# Design review: an antibody Fv against a DUF1934 protein

The target is a DUF1934 domain-containing protein from Bacillota, possibly a single domain of it. The site is a surface of strands and nearby loops where lysines and arginines lie among aromatic, aliphatic and acidic side chains.

Target sequence: MTDVRDNIILYITGLHSTGADNDSVEMIHAGRYFSKNGRHYIKYQESLDDGVVTDNMIKISPGEVEIVRKGPVTTSMLFTIGEKNISYYDTPFGSLMMGIDTSDLCITESESEILVDISYAIEMNGSCATQSHVVIKVIDDEKD

Starting Fv: VH: QVQLVQSGAEVKKPGSSVKVSCKASGYTSTDDYMNWVRQAPGQGLEWMGRVILDYGVTDYAEKFKKRVTITADKSTSTAYMELSSLRSEDTAVYYCARSTLDQLSFRYWGQGTLVTVSS VL: EIVLTQSPDFQSVTPKEKVTITCSANSANGYLYWYQQKPDQSPKLWVHGASSAESGVPSRFSGSGSGTDFTLTINSLEAEDAATYYCHHSSFFKATFGGGTKVEIK

The predicted pose of the binder on its target:
Amino acid sequence: MTDVRDNIILYITGLHSTGADNDSVEMIHAGRYFSKNGRHYIKYQESLDDGVVTDNMIKISPGEVEIVRKGPVTTSMLFTIGEKNISYYDTPFGSLMMGIDTSDLCITESESEILVDISYAIEMNGSCATQSHVVIKVIDDEKD
Amino acid sequence: QVQLVQSGAEVKKPGSSVKVSCKASGYTSTDDYMNWVRQAPGQGLEWMGRVILDYGVTDYAEKFKKRVTITADKSTSTAYMELSSLRSEDTAVYYCARSTLDQLSFRYWGQGTLVTVSS
Amino acid sequence: EIVLTQSPDFQSVTPKEKVTITCSANSANGYLYWYQQKPDQSPKLWVHGASSAESGVPSRFSGSGSGTDFTLTINSLEAEDAATYYCHHSSFFKATFGGGTKVEIK
Repeated sequence: MTDVRDNIILYITGLHSTGADNDSVEMIHAGRYFSKNGRHYIKYQESLDDGVVTDNMIKISPGEVEIVRKGPVTTSMLFTIGEKNISYYDTPFGSLMMGIDTSDLCITESESEILVDISYAIEMNGSCATQSHVVIKVIDDEKD
Repeated sequence: QVQLVQSGAEVKKPGSSVKVSCKASGYTSTDDYMNWVRQAPGQGLEWMGRVILDYGVTDYAEKFKKRVTITADKSTSTAYMELSSLRSEDTAVYYCARSTLDQLSFRYWGQGTLVTVSS
Repeated sequence: EIVLTQSPDFQSVTPKEKVTITCSANSANGYLYWYQQKPDQSPKLWVHGASSAESGVPSRFSGSGSGTDFTLTINSLEAEDAATYYCHHSSFFKATFGGGTKVEIK
């Protein structure tokens, strides 16, 4: 059966809209969660400065995490341990190709919490990679 | 090739409910949405809601949230849309349309089901 | 809530002339899609926002725009292009359509 949670709280540290350097600021979002057969999906919306809204999906499966962000700019970041994955980053001037080299990916699950810890490097159009670290925590805030 | 086949036209009285079915055939994936869209005579398209066929997870348009129930039966690849407390302004063609989690456009459409609400 | 404002509601255009249809969103949240609908038919996915048209769509159709403002262009109208065109925005939570633009041959 599918597990569905309508009122989850998502804590994200280190994820920028562009995938740039670590941000020490923790971002907090309300979202929805569903899962089946060991795959977890978290969808949430993020309001940015000037009222811009991004539409986000985090897909978590064994050994793999994907973050899809849709807004004025659309990105898809795929994290697979020990692999360099190609993602596209659309801009007003065309698509940029982004290489994501995942050095460490840890997924910890409990009854009320999912914790994802990712260490990776971003390479943009072949330029020198920027080291980044993202922590994603999903907590069930469901009450009566 | 995905094909979407809907149940036949219905005539209903005000205050009753209608349940329209949409059966998908051909190749489909587990992450597909089935969307429901209606079109009153001479009017535009109006999104009502959707369900992820494999998961049963729904999203509803605010306008219909209190009157619409969208369900799925994975074993038959069939989605259902039930609209309750029918009024004459609910007279419309009701379409199902398929999208995916990766591509949210509505690529495949059913043939439409005319629901007429009259006293 | 995303609201799409589509303009104009109606155009009657001489064959071979250019048709321009606009769709404005009240906020930027993903891509916009265009559909063609002929009388008594289901809508058909026709053009992605600023990208190329779907397979089988004539090259005279193009989409442009970004952010909140999008345009569907038919650069030389043919008789078979007479239809109603809808813009569509979809997110992981909700979808919405513009009000439609009916295009007729003059």

Nothing here is measured in the lab: structures and outcomes alike are computed predictions. Binder residues are marked HC (heavy chain) or LC (light chain) and numbered sequentially along each chain; unmarked residues are the target's. Each candidate is built on and compared with the parent, the best design so far, which changes only where stated.

Initially, CDR-H2 covers the target's Phe34 and pairs with Arg32, Lys36 and Lys43, while CDR-L3 lies across Asp55 and Met57.

## 1. Glutamine in place of LC Ser91

Predicted binding for this candidate is far weaker than for the parent. The serine, in CDR-L3, rests against the target's Asp55. With glutamine, no reliable binding arrangement emerges, so crowding by the longer side chain is only a guess.

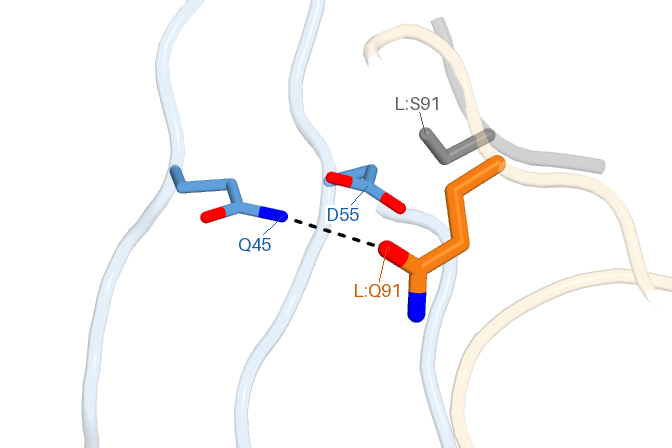
Glutamine (orange) in place of LC Ser91 (gray), with target Gln45 and Asp55 (blue). Throughout, dashed lines are the polar contacts of just the one model drawn; the text goes by what most predictions agree on, which may be fewer bonds.

## 2. Tyrosine in place of LC Ser91

Tyrosine at the same position is predicted to impair binding severely. Again the complex cannot be modelled with confidence. The space beside Asp55 may suit serine better than a bulky ring.

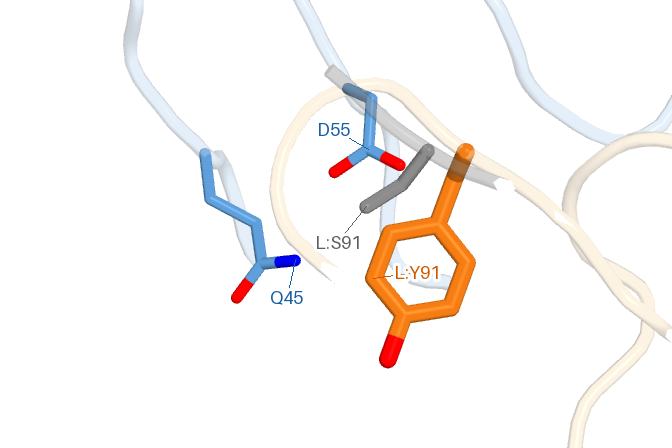
Tyrosine in place of LC Ser91, with target Gln45 and Asp55.

## 3. Isoleucine in place of LC Phe92

It would seem that isoleucine leaves computed affinity much lower. In CDR-L3, the phenylalanine lies against Lys43, Asp55, Asn56, Met57, Val68 and Lys70, with backbone hydrogen bonds to Lys43 and Asp55. The candidate finds no dependable placement, suggesting that hydrophobicity alone cannot replace the flat ring.

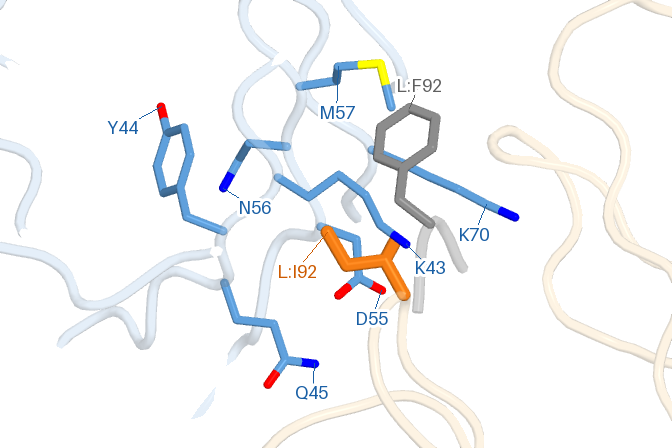
Isoleucine in place of LC Phe92, with target Lys43, Asp55, Met57 and Lys70.

## 4. Histidine in place of LC Phe92

Modelled with the target, the histidine candidate is seemingly a far weaker binder. It keeps both backbone hydrogen bonds but loses touch with Asn56, Val68 and Lys70, and CDR-H2 gives up contacts with Arg32 and Ser35. A smaller, more polar ring probably covers this patch poorly.

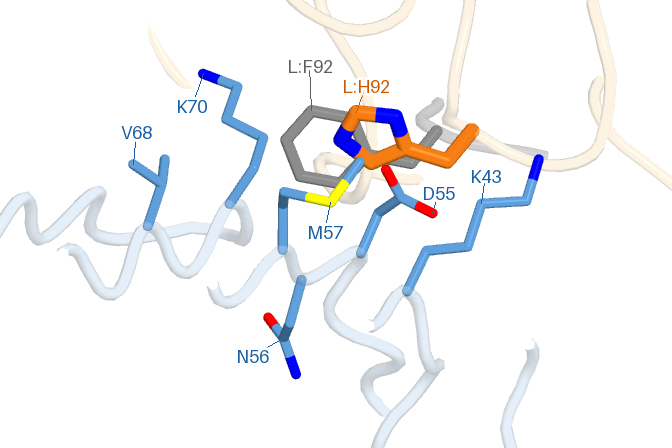
Histidine in place of LC Phe92, with target Asn56, Met57, Val68 and Lys70.

## 5. Isoleucine in place of HC Leu104

This substitution reads as a loss in predicted affinity. The CDR-H3 leucine has no consistent target contact in this parent, and isoleucine only grazes Lys70. The contacts do not explain the loss.

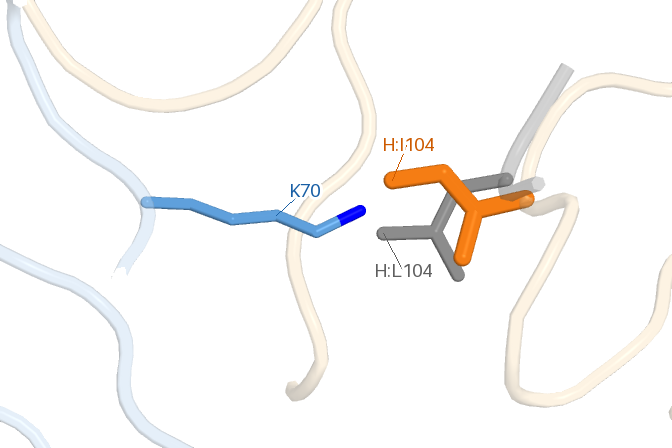
Isoleucine in place of HC Leu104, with target Lys70.

## 6. Glutamate in place of HC Asp31

Computed binding strength for the glutamate candidate is higher than for the parent. This CDR-H1 residue keeps its hydrogen bond to Tyr41, now also rests against that tyrosine, and gains a salt bridge to Lys59. The extra methylene probably supplies the reach, outweighing a lost salt bridge between HC Asp54 and the target's Lys36. This candidate becomes the parent.

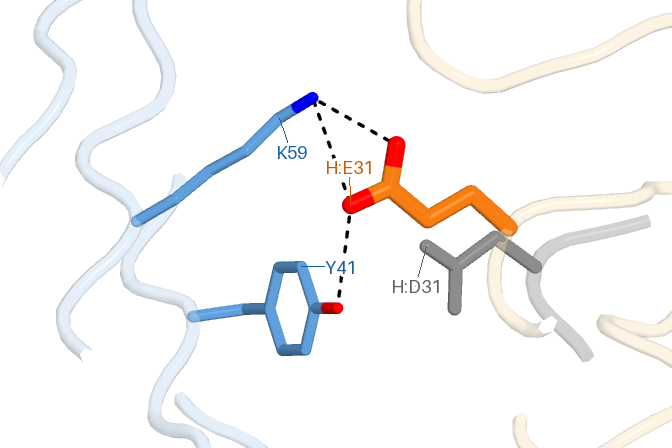
Glutamate in place of HC Asp31, with target Tyr41 and Lys59.

## 7. Tryptophan in place of LC Phe92

Introduced into the new parent, tryptophan is expected to impair binding. It loses the backbone hydrogen bond to Asp55 and the packing against Lys43 and Lys70, while HC Glu31 loses its salt bridge. The larger ring may shift how the whole Fv sits.

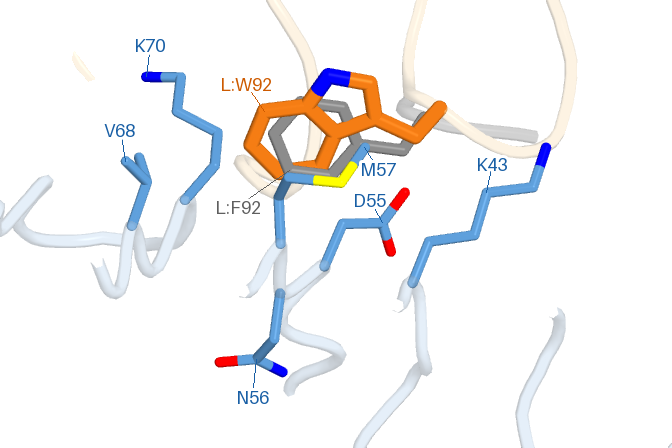
Tryptophan in place of LC Phe92, with target Lys43, Asp55, Met57 and Lys70.

## 8. Glutamine in place of HC Glu31

Glutamine appears to leave predicted affinity far lower. The Lys59 salt bridge and the Tyr41 contacts disappear, and the new side chain merely brushes Lys36. Since glutamine is about as long as glutamate, the position probably needs charge as well as reach.

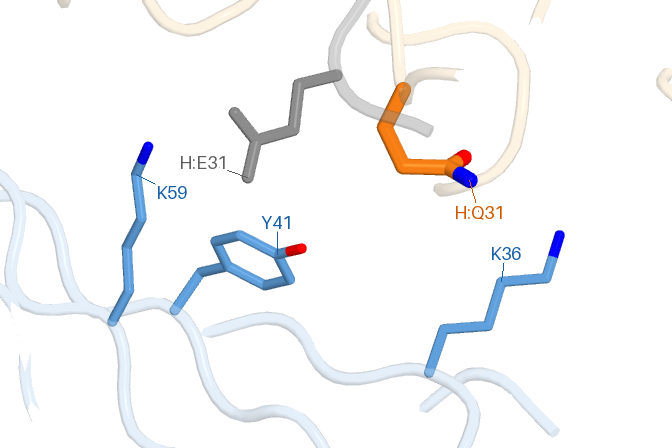
Glutamine in place of HC Glu31, with target Lys36, Tyr41 and Lys59.

## 9. Glutamine in place of HC Asp102

As modelled, this candidate binds about as well as the parent, which is retained. The CDR-H3 aspartate pairs with Lys59 but also sits near the negative Glu66. Glutamine gives up both the attraction and the repulsion and gains a backbone hydrogen bond to Lys70, changes that plausibly cancel.

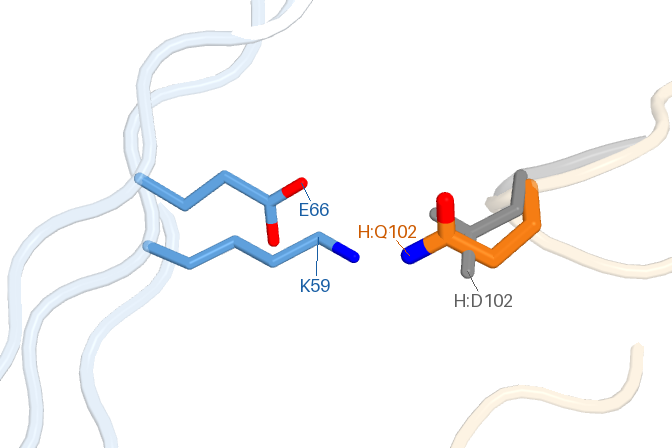
Glutamine in place of HC Asp102, with target Lys59 and Glu66.

## 10. Tryptophan in place of HC Leu104

The prediction for tryptophan here is a large loss in affinity. In this parent the leucine leans on Lys70, as does its replacement. However, LC Ser91 stops packing against Asp55 and LC Phe92 loses its backbone hydrogen bond there, suggesting that the added bulk disturbs CDR-L3.

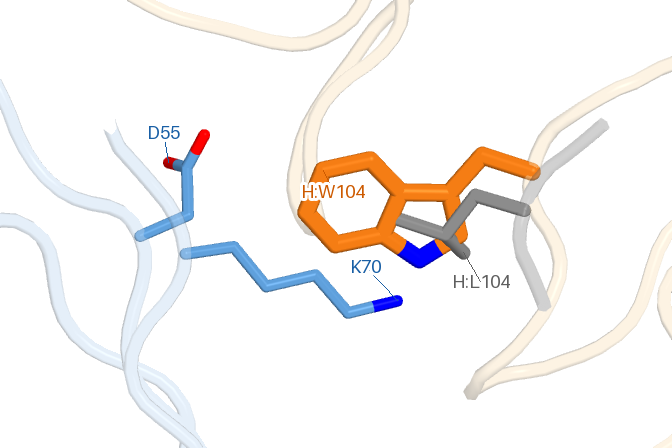
Tryptophan in place of HC Leu104, with target Asp55 and Lys70.

## 11. Glutamate in place of LC Tyr31

Predicted binding is stronger for this candidate than for the parent. The CDR-L1 tyrosine simply rests on Thr74, whereas glutamate hydrogen-bonds to it, lies against Lys70 and forms a salt bridge with that lysine. Elsewhere, HC Glu31 gains a salt bridge to Arg39 and HC Asp54 regains its own to Lys36, although HC Tyr55 loses hydrogen bonds. Better charge pairing with this basic surface is the likely benefit, and the candidate becomes the parent.

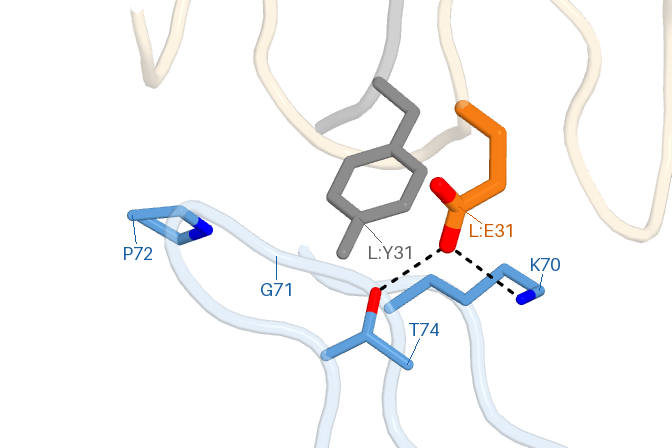
Glutamate in place of LC Tyr31, with target Lys70 and Thr74.

## 12. Lysine in place of LC Ser91

Placed in this binder, lysine impairs computed binding. The parent's serine both touches Asp55 and hydrogen-bonds to it. Lysine forms a salt bridge there and reaches Lys70 and the Val53 backbone, but LC Asn29 loses its hold on Thr54 and Asp55. The new charge pair apparently does not repay what the long side chain displaces.

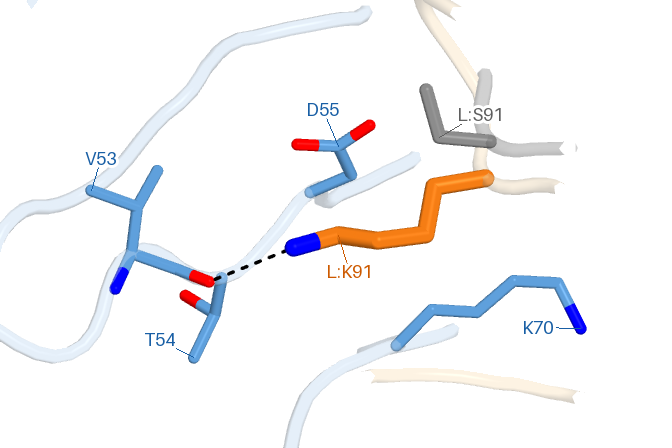
Lysine in place of LC Ser91, with target Val53, Thr54, Asp55 and Lys70.

## 13. Glutamate in place of LC Ser91

Glutamate here seems to leave modelled affinity much lower. The hydrogen bond to Asp55 gives way to a close approach of negative charges. Repulsion probably adds to the size problem suggested by the other replacements for this serine.

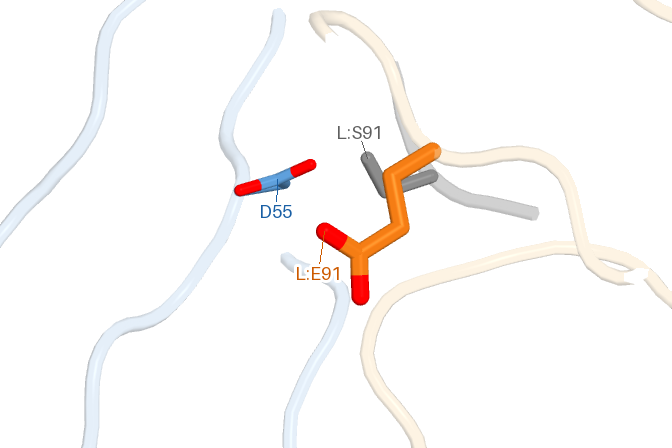
Glutamate in place of LC Ser91, with target Asp55.

## 14. Tryptophan in place of LC Phe92, with LC Glu31 present

Modelled on the current parent, the tryptophan candidate is a far weaker binder. It touches the same residues as phenylalanine but again loses the backbone hydrogen bond to Asp55, while HC Tyr55 and HC Leu104 shed packing contacts. The larger ring appears to fit only at a cost to the surrounding interface.

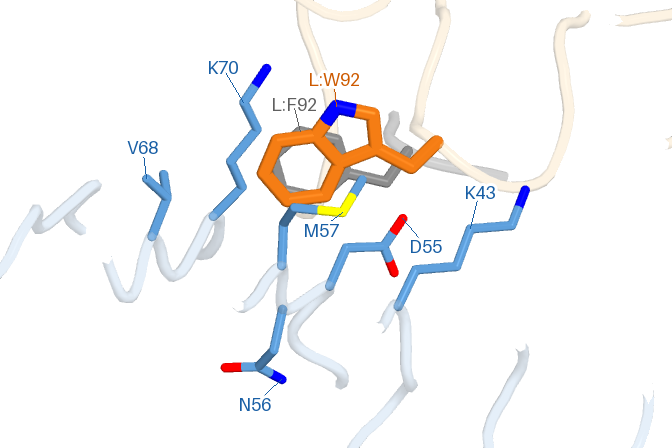
Tryptophan in place of LC Phe92, with target Asp55, Met57, Val68 and Lys70.

## 15. Leucine in place of LC Glu31

The expected result of leucine is a loss in affinity. It still lies against Lys70 but cannot make the salt bridge or the Thr74 hydrogen bond, and HC Asp54 loses its pairing with Lys36. This suggests that glutamate's carboxylate contributes something packing cannot replace.

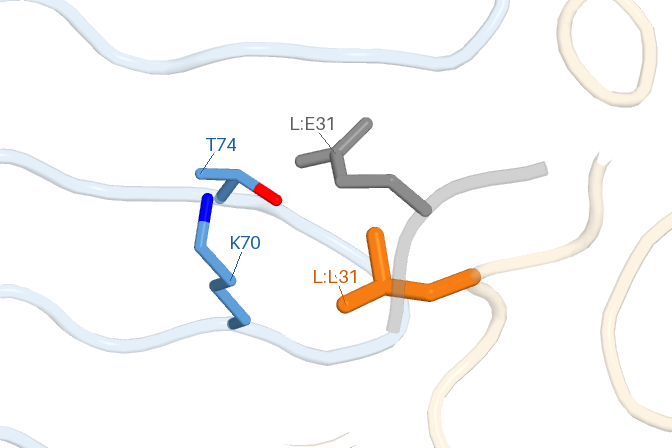
Leucine in place of LC Glu31, with target Lys70 and Thr74.

## 16. Glutamine in place of LC Ala28

Predicted binding strength with glutamine is about level with the parent, which is retained. Either side chain at this CDR-L1 position rests on Pro72 in a target loop, so the added length and amide apparently find nothing further to engage.

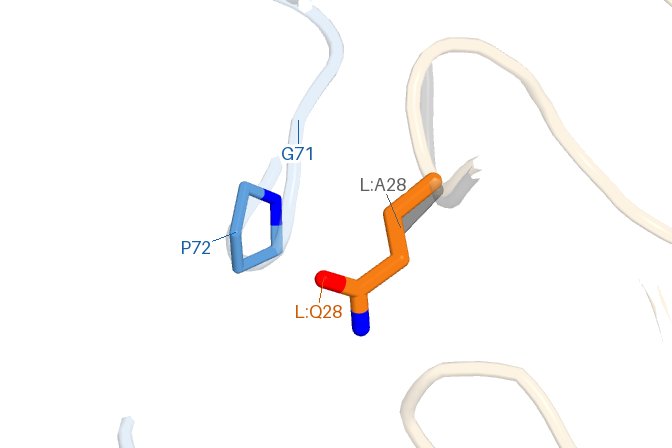
Glutamine in place of LC Ala28, with target Gly71 and Pro72.

## The resulting design and what the target favors

The best design is candidate 11, carrying glutamate in place of both HC Asp31 and LC Tyr31. Its interface is modelled with confidence, and its predicted binding is far better than that of the starting Fv.

Final Fv: VH: QVQLVQSGAEVKKPGSSVKVSCKASGYTSTEDYMNWVRQAPGQGLEWMGRVILDYGVTDYAEKFKKRVTITADKSTSTAYMELSSLRSEDTAVYYCARSTLDQLSFRYWGQGTLVTVSS VL: EIVLTQSPDFQSVTPKEKVTITCSANSANGELYWYQQKPDQSPKLWVHGASSAESGVPSRFSGSGSGTDFTLTINSLEAEDAATYYCHHSSFFKATFGGGTKVEIK

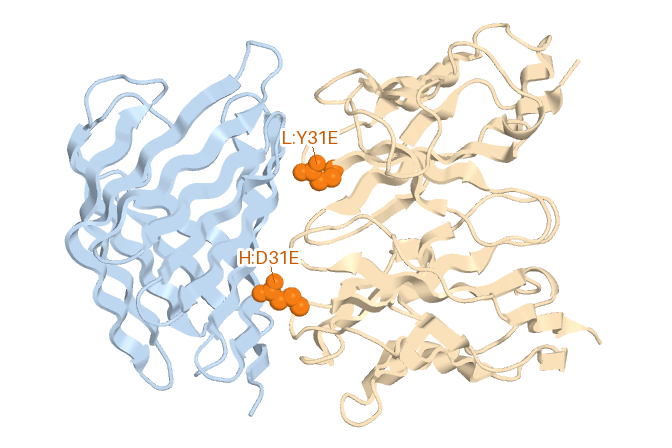
The final complex, with the target in pale blue, the Fv in pale orange, and the HC Glu31 and LC Glu31 side chains as orange spheres.

The predictions favor acidic side chains that reach the target's basic residues: HC Glu31 for Arg39 and Lys59, with a hydrogen bond to Tyr41, and LC Glu31 for Lys70, with one to Thr74. In CDR-L3 they favor a small serine at LC 91 beside Asp55, and phenylalanine at LC 92 over Met57 and Val68. HC Tyr55, HC Asp59 and LC Phe93 also carry the modelled interface, though alternatives there are untested. Glutamine is tolerated at HC 102 and LC 28 without evident gain.

The predictions disfavor larger side chains at LC 91, even a complementary positive one, and an acid there faces Asp55 unfavorably. They also argue against isoleucine, histidine or tryptophan at LC 92, isoleucine or tryptophan in place of HC Leu104, and removing the charge from either introduced glutamate.